# Tuning an antibody interface against a Bacillus protein

The target is a Bacillus protein annotated as a group-specific protein, and the sequence used here may be just one domain of it. The binding site runs along a charge-rich helical stretch and into the loop that follows.

Target sequence: MPKKKIEDFLTDSEKEELIENYKCLREARTKREANHFGEVVNHLLNKAKKRIIEDAGIPDENAATIQTKRKALF

The binder is an antibody Fv, made of heavy-chain (HC) and light-chain (LC) variable domains.

Starting design: VH: EVQLVESGGGLIQPGGSLRLSCAASGLTISSYRMSWVRQAPGKGLEWVSVIDNDGNIYYADSVKGRFTISRDNSKNTLYLQMNSLRAEDTAVYYCARRRSTSTSWGQGTLVTVSS VL: DIQMTQSPSSLSASVGDRVTITCQASQDISYNLNWYQQKPGKAPKLLIYDADTLKTGVPSRFSGSGSGTDFTFTISSLQPEDIATYYCQQTQNNSYTFGQGTRLEIK

Modelled complex:
Amino acid sequence: MPKKKIEDFLTDSEKEELIENYKCLREARTKREANHFGEVVNHLLNKAKKRIIEDAGIPDENAATIQTKRKALF
Amino acid sequence: EVQLVESGGGLIQPGGSLRLSCAASGLTISSYRMSWVRQAPGKGLEWVSVIDNDGNIYYADSVKGRFTISRDNSKNTLYLQMNSLRAEDTAVYYCARRRSTSTSWGQGTLVTVSS
Amino acid sequence: DIQMTQSPSSLSASVGDRVTITCQASQDISYNLNWYQQKPGKAPKLLIYDADTLKTGVPSRFSGSGSGTDFTFTISSLQPEDIATYYCQQTQNNSYTFGQGTRLEIK
């Protein structure tokens, strides 16, 4: 099967937003600005992560049991 | 396909007890956060209780001490034991499986608490 | 615990209208907010999770935005089948509090 990348789980608009917010994070002048842009970046990356988990048909990674269940499936 | 089927609702007098069941198929209930949500006739949704995949249990203040959530993994079934029932507990009770990207719901079972 | 306040409590609009519903949390919940649609006699249906992410299979006329304490749900062009009650729900903590709901009707 072809390898799937993070970008395969974001829309074109979401990728554009991610790129812009990484740029804003790099250029941030205050802690408050850096935290804001960092939260947006993390939110977008979390979207991709959740879509990967949904595509794989496995339980959420946020539960300690998820790692145990993944090992049992493989 | 995920299916959640609630049962055990009915008419009960105040102070009575009732046990709700939620039979699950297409998922292993011990792998997910499982919850009870209720809706009084003509009213909004009210969260009741949750059991997470590690077995941690949480209750709404309105039911604490009276209701007990549990599961039987061998039967793949979630339970809600309701004791000391009051008129304000009258509602449709939904069983729900929570994922971060979706929630699966049963069709609900009606509990009526009336003299 | 975390209070969720929806506005308006009810709303009447015409087919084709843009509809906006708001939800306010009593404390910062980041993006941890879901939007549900419930039709009479039916279980609720998840439309949007994590404030702005459309669940697979949900029509693109539905959208969400916001973070922190102020959230917005929008239907870009109201359809007859969108008559329902809409709920926000916080998922920041384990109490999963719902807003009181917004009943949407067609004029």

Numbering runs sequentially along each chain rather than following an antibody scheme, and residues without an HC or LC label belong to the target. All structures and binding effects are computed, and none has been tested experimentally. Each step makes one change to the baseline, the best design so far.

## Step 1: HC serine 31 to aspartate

HC Ser31, in CDR-H1, only grazes Pro59 in the target's loop. With aspartate here, predicted binding parallels the baseline. The new side chain packs against Pro59, but a carboxylate probably gains little from a nonpolar ring. The change is not kept.

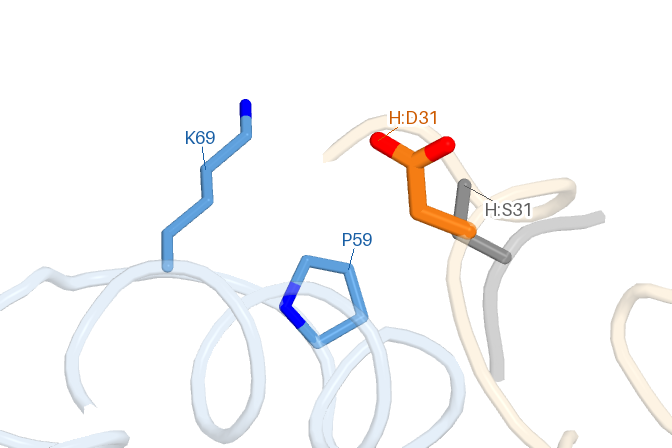
HC Ser31 to aspartate is shown near Pro59 and Lys69, with the old side chain gray, the new one orange and target residues blue. Throughout, dashed lines are the polar contacts of just the one model drawn; the text follows the consensus of the predictions, so the two can differ.

## Step 2: HC asparagine 53 to methionine

HC Asn53, in CDR-H2, has no consistent contact with the target. When methionine is modeled in its place, the complex is destabilized. The variant cannot be placed reliably on the target, and the contacts do not explain why. Asparagine stays.

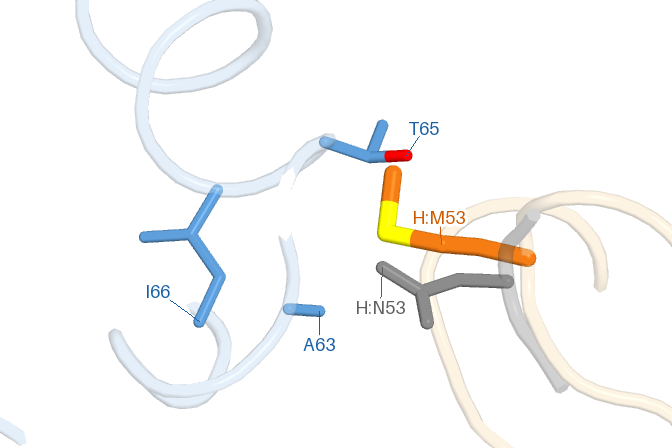
HC Asn53 to methionine is overlaid on the baseline pose, near Ala63, Thr65 and Ile66.

## Step 3: LC threonine 53 to tyrosine

LC Thr53, in CDR-L2, brushes Lys47 and Arg51 on the target's helix. The tyrosine variant is predicted to perform worse than the baseline. Its binding arrangement is uncertain; an aromatic ring can suit basic side chains, but may be too bulky here. Threonine is retained.

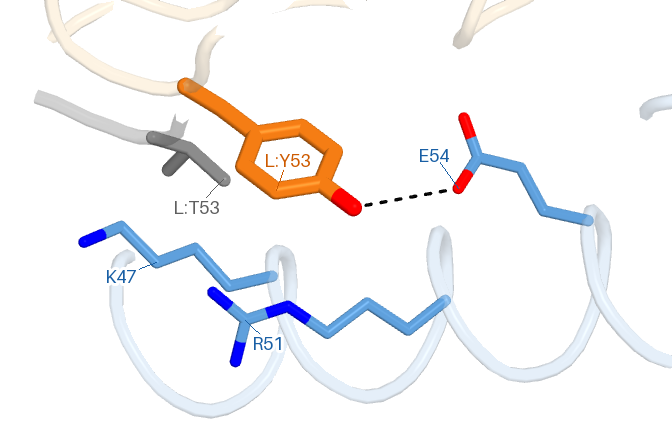
LC Thr53 to tyrosine is shown with Lys47, Arg51 and Glu54.

## Step 4: HC threonine 101 to tryptophan

HC Thr101, in CDR-H3, rests against Lys50. The tryptophan variant is expected to bind less avidly than the baseline. No dependable pose emerges, perhaps because the large indole cannot fit where threonine meets the helix. The change is dropped.

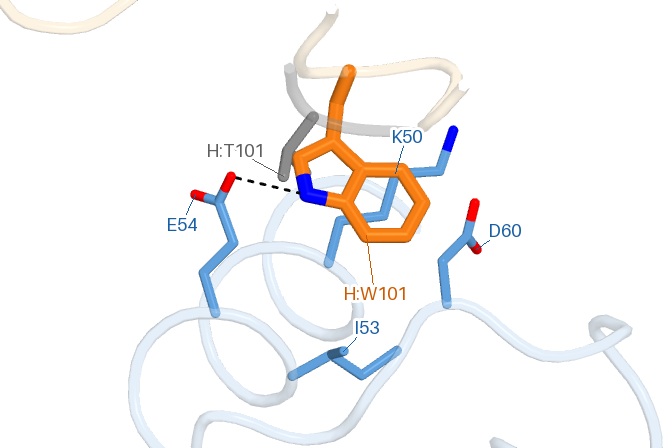
HC Thr101 to tryptophan is shown with Lys50, Ile53, Glu54 and Asp60.

## Step 5: HC threonine 101 to leucine

The same threonine beside Lys50 now becomes leucine. The predicted effect on binding is negative, and the pose is again uncertain. Both replacements add bulk and remove a hydroxyl, suggesting that this position prefers a small polar residue. Threonine stays.

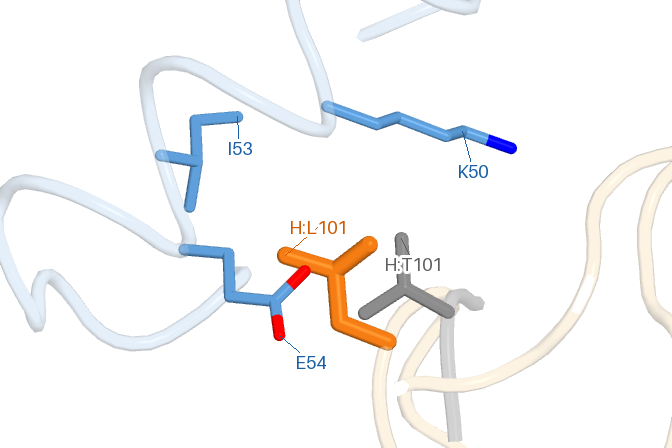
HC Thr101 to leucine is shown with Lys50, Ile53 and Glu54.

## Step 6: LC tyrosine 49 to tryptophan

LC Tyr49, a framework residue next to CDR-L2, makes only glancing contact with Lys50, Arg51 and Glu54. With tryptophan, the predicted outcome is a large gain of affinity.

The indole packs against Lys47, Lys50 and Arg51. Its broad face likely suits their long aliphatic stems and positive tips. Elsewhere, HC Arg99 gains packing and a salt bridge with Glu54, and HC Thr101 hydrogen-bonds to that glutamate, while HC Tyr32 loses its packing on Pro59. This variant becomes the baseline.

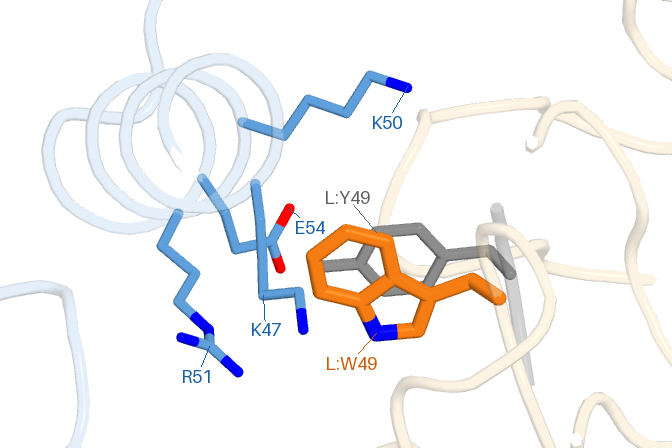
LC Tyr49 to tryptophan is shown with Lys47, Lys50, Arg51 and Glu54.

## Step 7: HC serine 100 to isoleucine

HC Ser100, in CDR-H3, lies against Lys50. In predicted binding, the isoleucine variant underperforms the baseline.

Isoleucine packs on both Lys50 and Ile53, and HC Thr101 gains packing on Glu54. However, HC Arg99 loses its hydrogen bond to the Ile58 backbone and forms one to the Glu54 backbone. The branched hydrophobic side chain may shift CDR-H3 at a cost that extra packing cannot repay. The change is not kept.

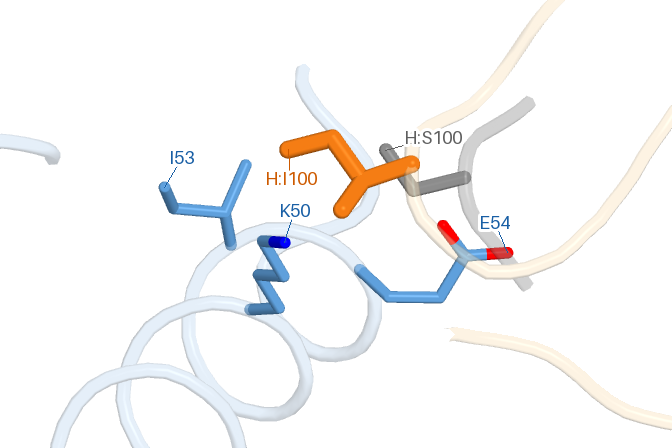
HC Ser100 to isoleucine is shown with Lys50, Ile53 and Glu54.

## Step 8: LC aspartate 50 to glycine

LC Asp50, in CDR-L2, packs on Lys50 and forms a salt bridge with it. Modeling glycine here destabilizes the complex. The glycine backbone hydrogen-bonds to His43, and HC Ser102 gains a hydrogen bond to Glu54, but these apparently cannot replace the lost charge pair. Aspartate is retained.

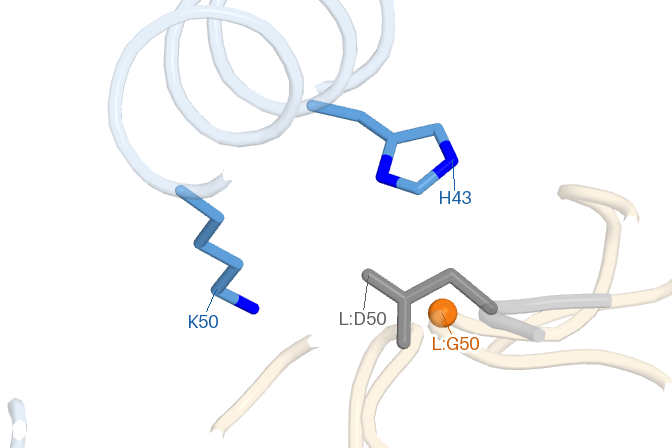
LC Asp50 to glycine is shown with His43 and Lys50.

## Step 9: LC aspartate 52 to glutamate

LC Asp52, in CDR-L2, packs against His43, hydrogen-bonds to it and forms a salt bridge with Lys47. The glutamate variant is predicted to perform far worse than the baseline, and it finds no reliable pose. Charge is conserved, so the extra methylene probably puts the carboxylate out of register with its partners. The change is dropped.

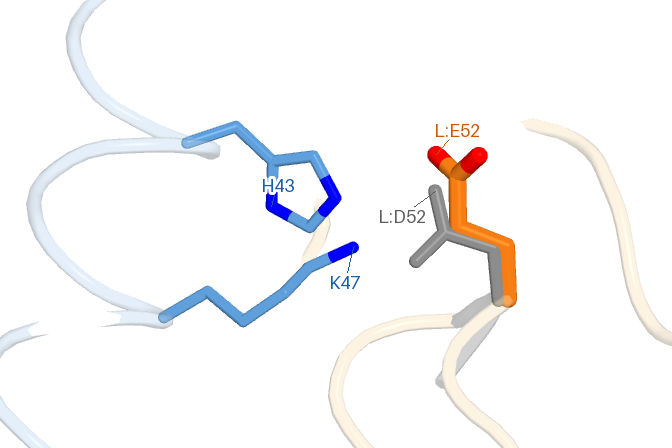
LC Asp52 to glutamate is overlaid on the baseline pose, beside His43 and Lys47.

## Step 10: HC asparagine 53 to alanine

In the current baseline, HC Asn53 packs on Glu61 and hydrogen-bonds to it. The alanine variant is expected to bind less avidly. Its methyl group hardly reaches Glu61 and cannot form the bond. Together with the methionine result, this suggests a preference for a polar side chain. Asparagine stays.

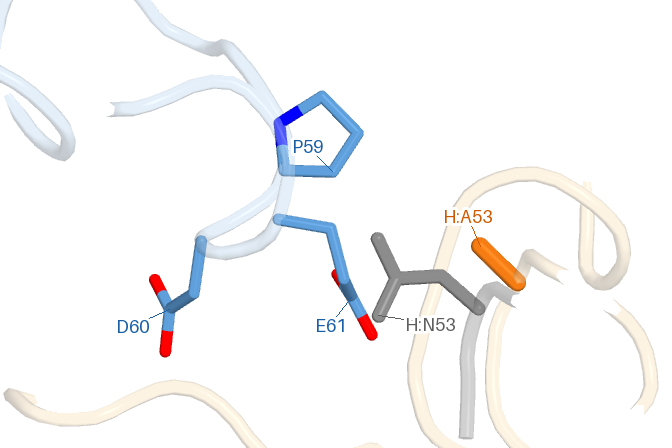
HC Asn53 to alanine is shown with Pro59, Asp60 and Glu61.

## Step 11: HC arginine 99 to valine

HC Arg99, in CDR-H3, hydrogen-bonds to the backbones of Ile53 and Ile58, and engages Glu54 through packing and a salt bridge. With valine, the computed binding outlook is negative. Valine makes no lasting target contact, presumably because it lacks the reach, charge and hydrogen-bond donors of arginine. The baseline stands.

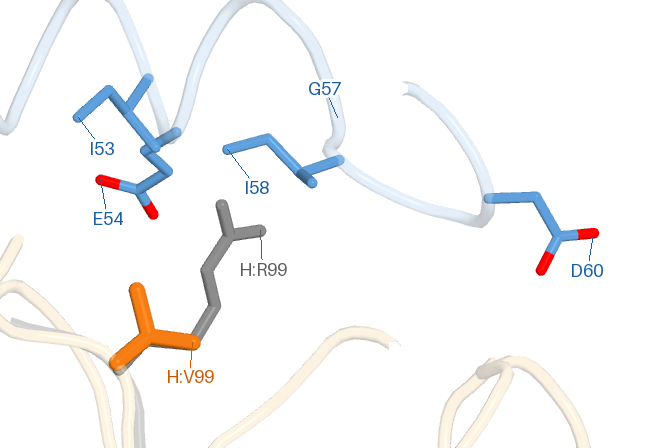
HC Arg99 to valine is shown with Ile53, Glu54, Gly57, Ile58 and Asp60.

## Step 12: LC aspartate 52 to serine

LC Asp52, still paired with His43 and Lys47, now becomes serine. A large loss of affinity is predicted, and the variant's placement is uncertain. Serine is small and polar but cannot form a salt bridge. Considered alongside glutamate, it implies that both charge and length matter here. Aspartate is retained.

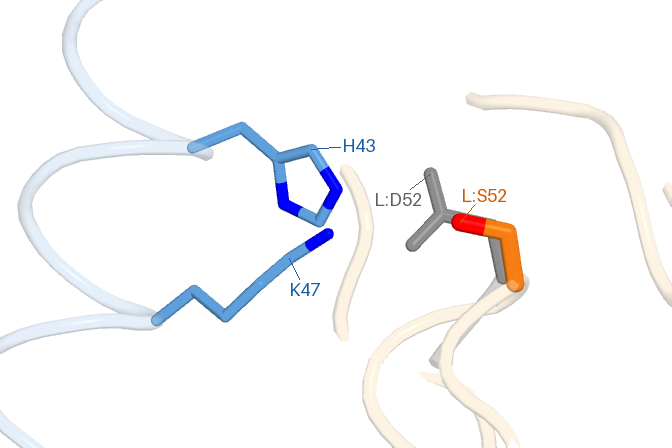
LC Asp52 to serine is overlaid on the baseline pose, beside His43 and Lys47.

## Step 13: HC serine 100 to aspartate

HC Ser100, which packs on Lys50, is replaced by aspartate. This variant's predicted binding outperforms the baseline.

Aspartate packs on Lys50 and Asp60, and a backbone hydrogen bond links it to Asp60. Asn62 also joins in, hydrogen-bonding with HC Arg33 and HC Asp54 and packing against HC Asp52. The new carboxylate lies close to the like charge of Asp60, which should be unfavorable. Nearby Lys50 may soften that repulsion in a way that offers isoleucine nothing, and the added loop contacts may outweigh it. This variant becomes the baseline.

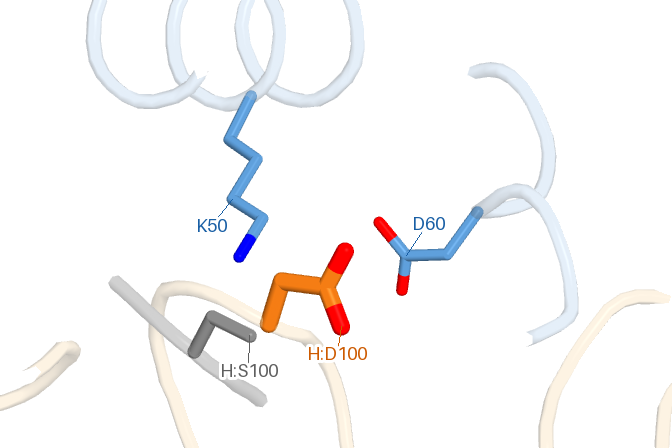
HC Ser100 to aspartate is shown with Lys50 and Asp60.

## Step 14: LC aspartate 50 to tryptophan

LC Asp50 still packs on Lys50 and pairs with its charge. When tryptophan is modeled here, the complex is strongly destabilized and has no dependable pose. Like glycine, tryptophan cannot form the salt bridge, and its bulk may also crowd the helix. The change is dropped.

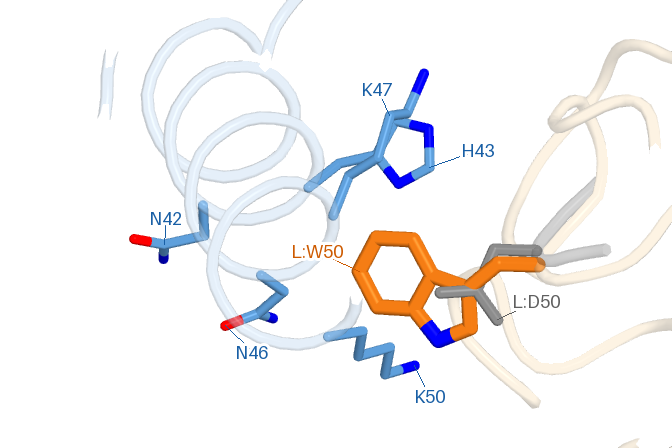
LC Asp50 to tryptophan is overlaid on the baseline pose, with Asn42, His43, Asn46, Lys47 and Lys50.

## Step 15: HC aspartate 54 to serine

HC Asp54, in CDR-H2, hydrogen-bonds to Asn62. The serine variant is predicted to perform worse than the baseline.

Serine keeps no consistent target contact. HC Arg33 also loses its hydrogen bonds to Asn62 and the Glu61 backbone, and HC Asp52 no longer packs on Asn62. The aspartate therefore seems to support a whole network along the loop, and it stays.

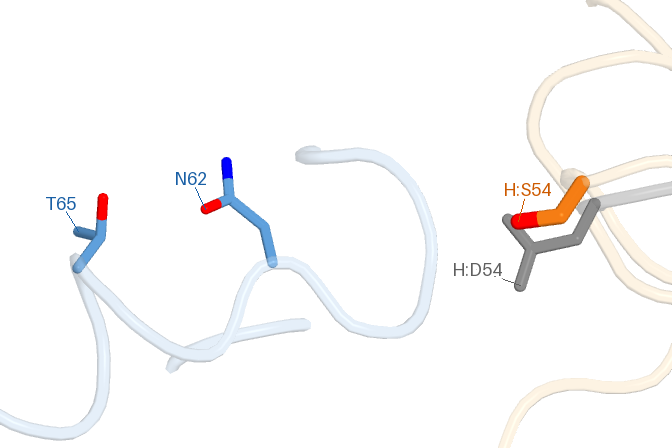
HC Asp54 to serine is shown with Asn62 and Thr65.

## The resulting design

The best design carries two changes, LC tyrosine 49 to tryptophan and HC serine 100 to aspartate. It is predicted to bind far better than the starting design, with a confidently modeled interface.

Final design: VH: EVQLVESGGGLIQPGGSLRLSCAASGLTISSYRMSWVRQAPGKGLEWVSVIDNDGNIYYADSVKGRFTISRDNSKNTLYLQMNSLRAEDTAVYYCARRRDTSTSWGQGTLVTVSS VL: DIQMTQSPSSLSASVGDRVTITCQASQDISYNLNWYQQKPGKAPKLLIWDADTLKTGVPSRFSGSGSGTDFTFTISSLQPEDIATYYCQQTQNNSYTFGQGTRLEIK

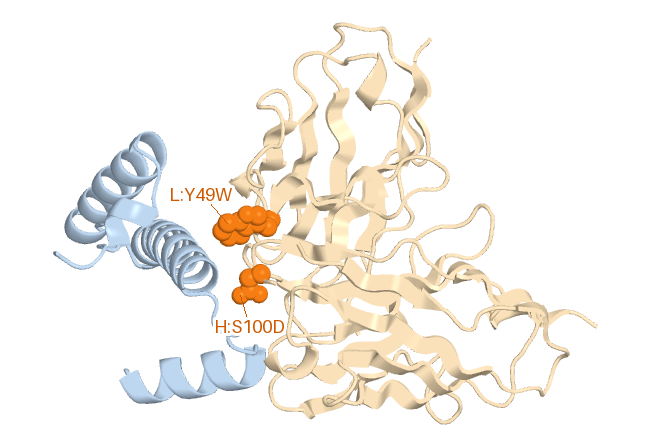
The whole final complex is shown with the target pale blue, the binder pale orange and the changed side chains as orange spheres.

## What this target wants from a binder

Along the helix, the predictions favor a broad aromatic side chain beside short acidic ones. LC Trp49 covers Lys47, Lys50 and Arg51, LC Asp50 pairs with Lys50, and LC Asp52 engages His43 and Lys47. The two aspartates tolerate none of the replacements tried, with position 52 especially sensitive. Small polar residues suit the neighboring positions: LC Thr53 hydrogen-bonds to Lys47, and HC Thr101 to Glu54.

Along the loop, the predictions favor a polar network. HC Arg99 reaches the Ile58 backbone and, in the final model, forms a salt bridge with Asp60, as does HC Arg33. HC Asp100 sits against Lys50 and Asp60, HC Asn53 bonds to the Asp60 backbone, and HC Arg33 and HC Asp54 hold Asn62.

The models disfavor removing these charged and hydrogen-bonding groups, lengthening LC Asp52, or adding hydrophobic bulk at LC 50, LC 53, HC 53, HC 100 or HC 101. A larger ring improves predicted binding only at LC 49, where an aromatic residue already faces the basic side chains of the helix.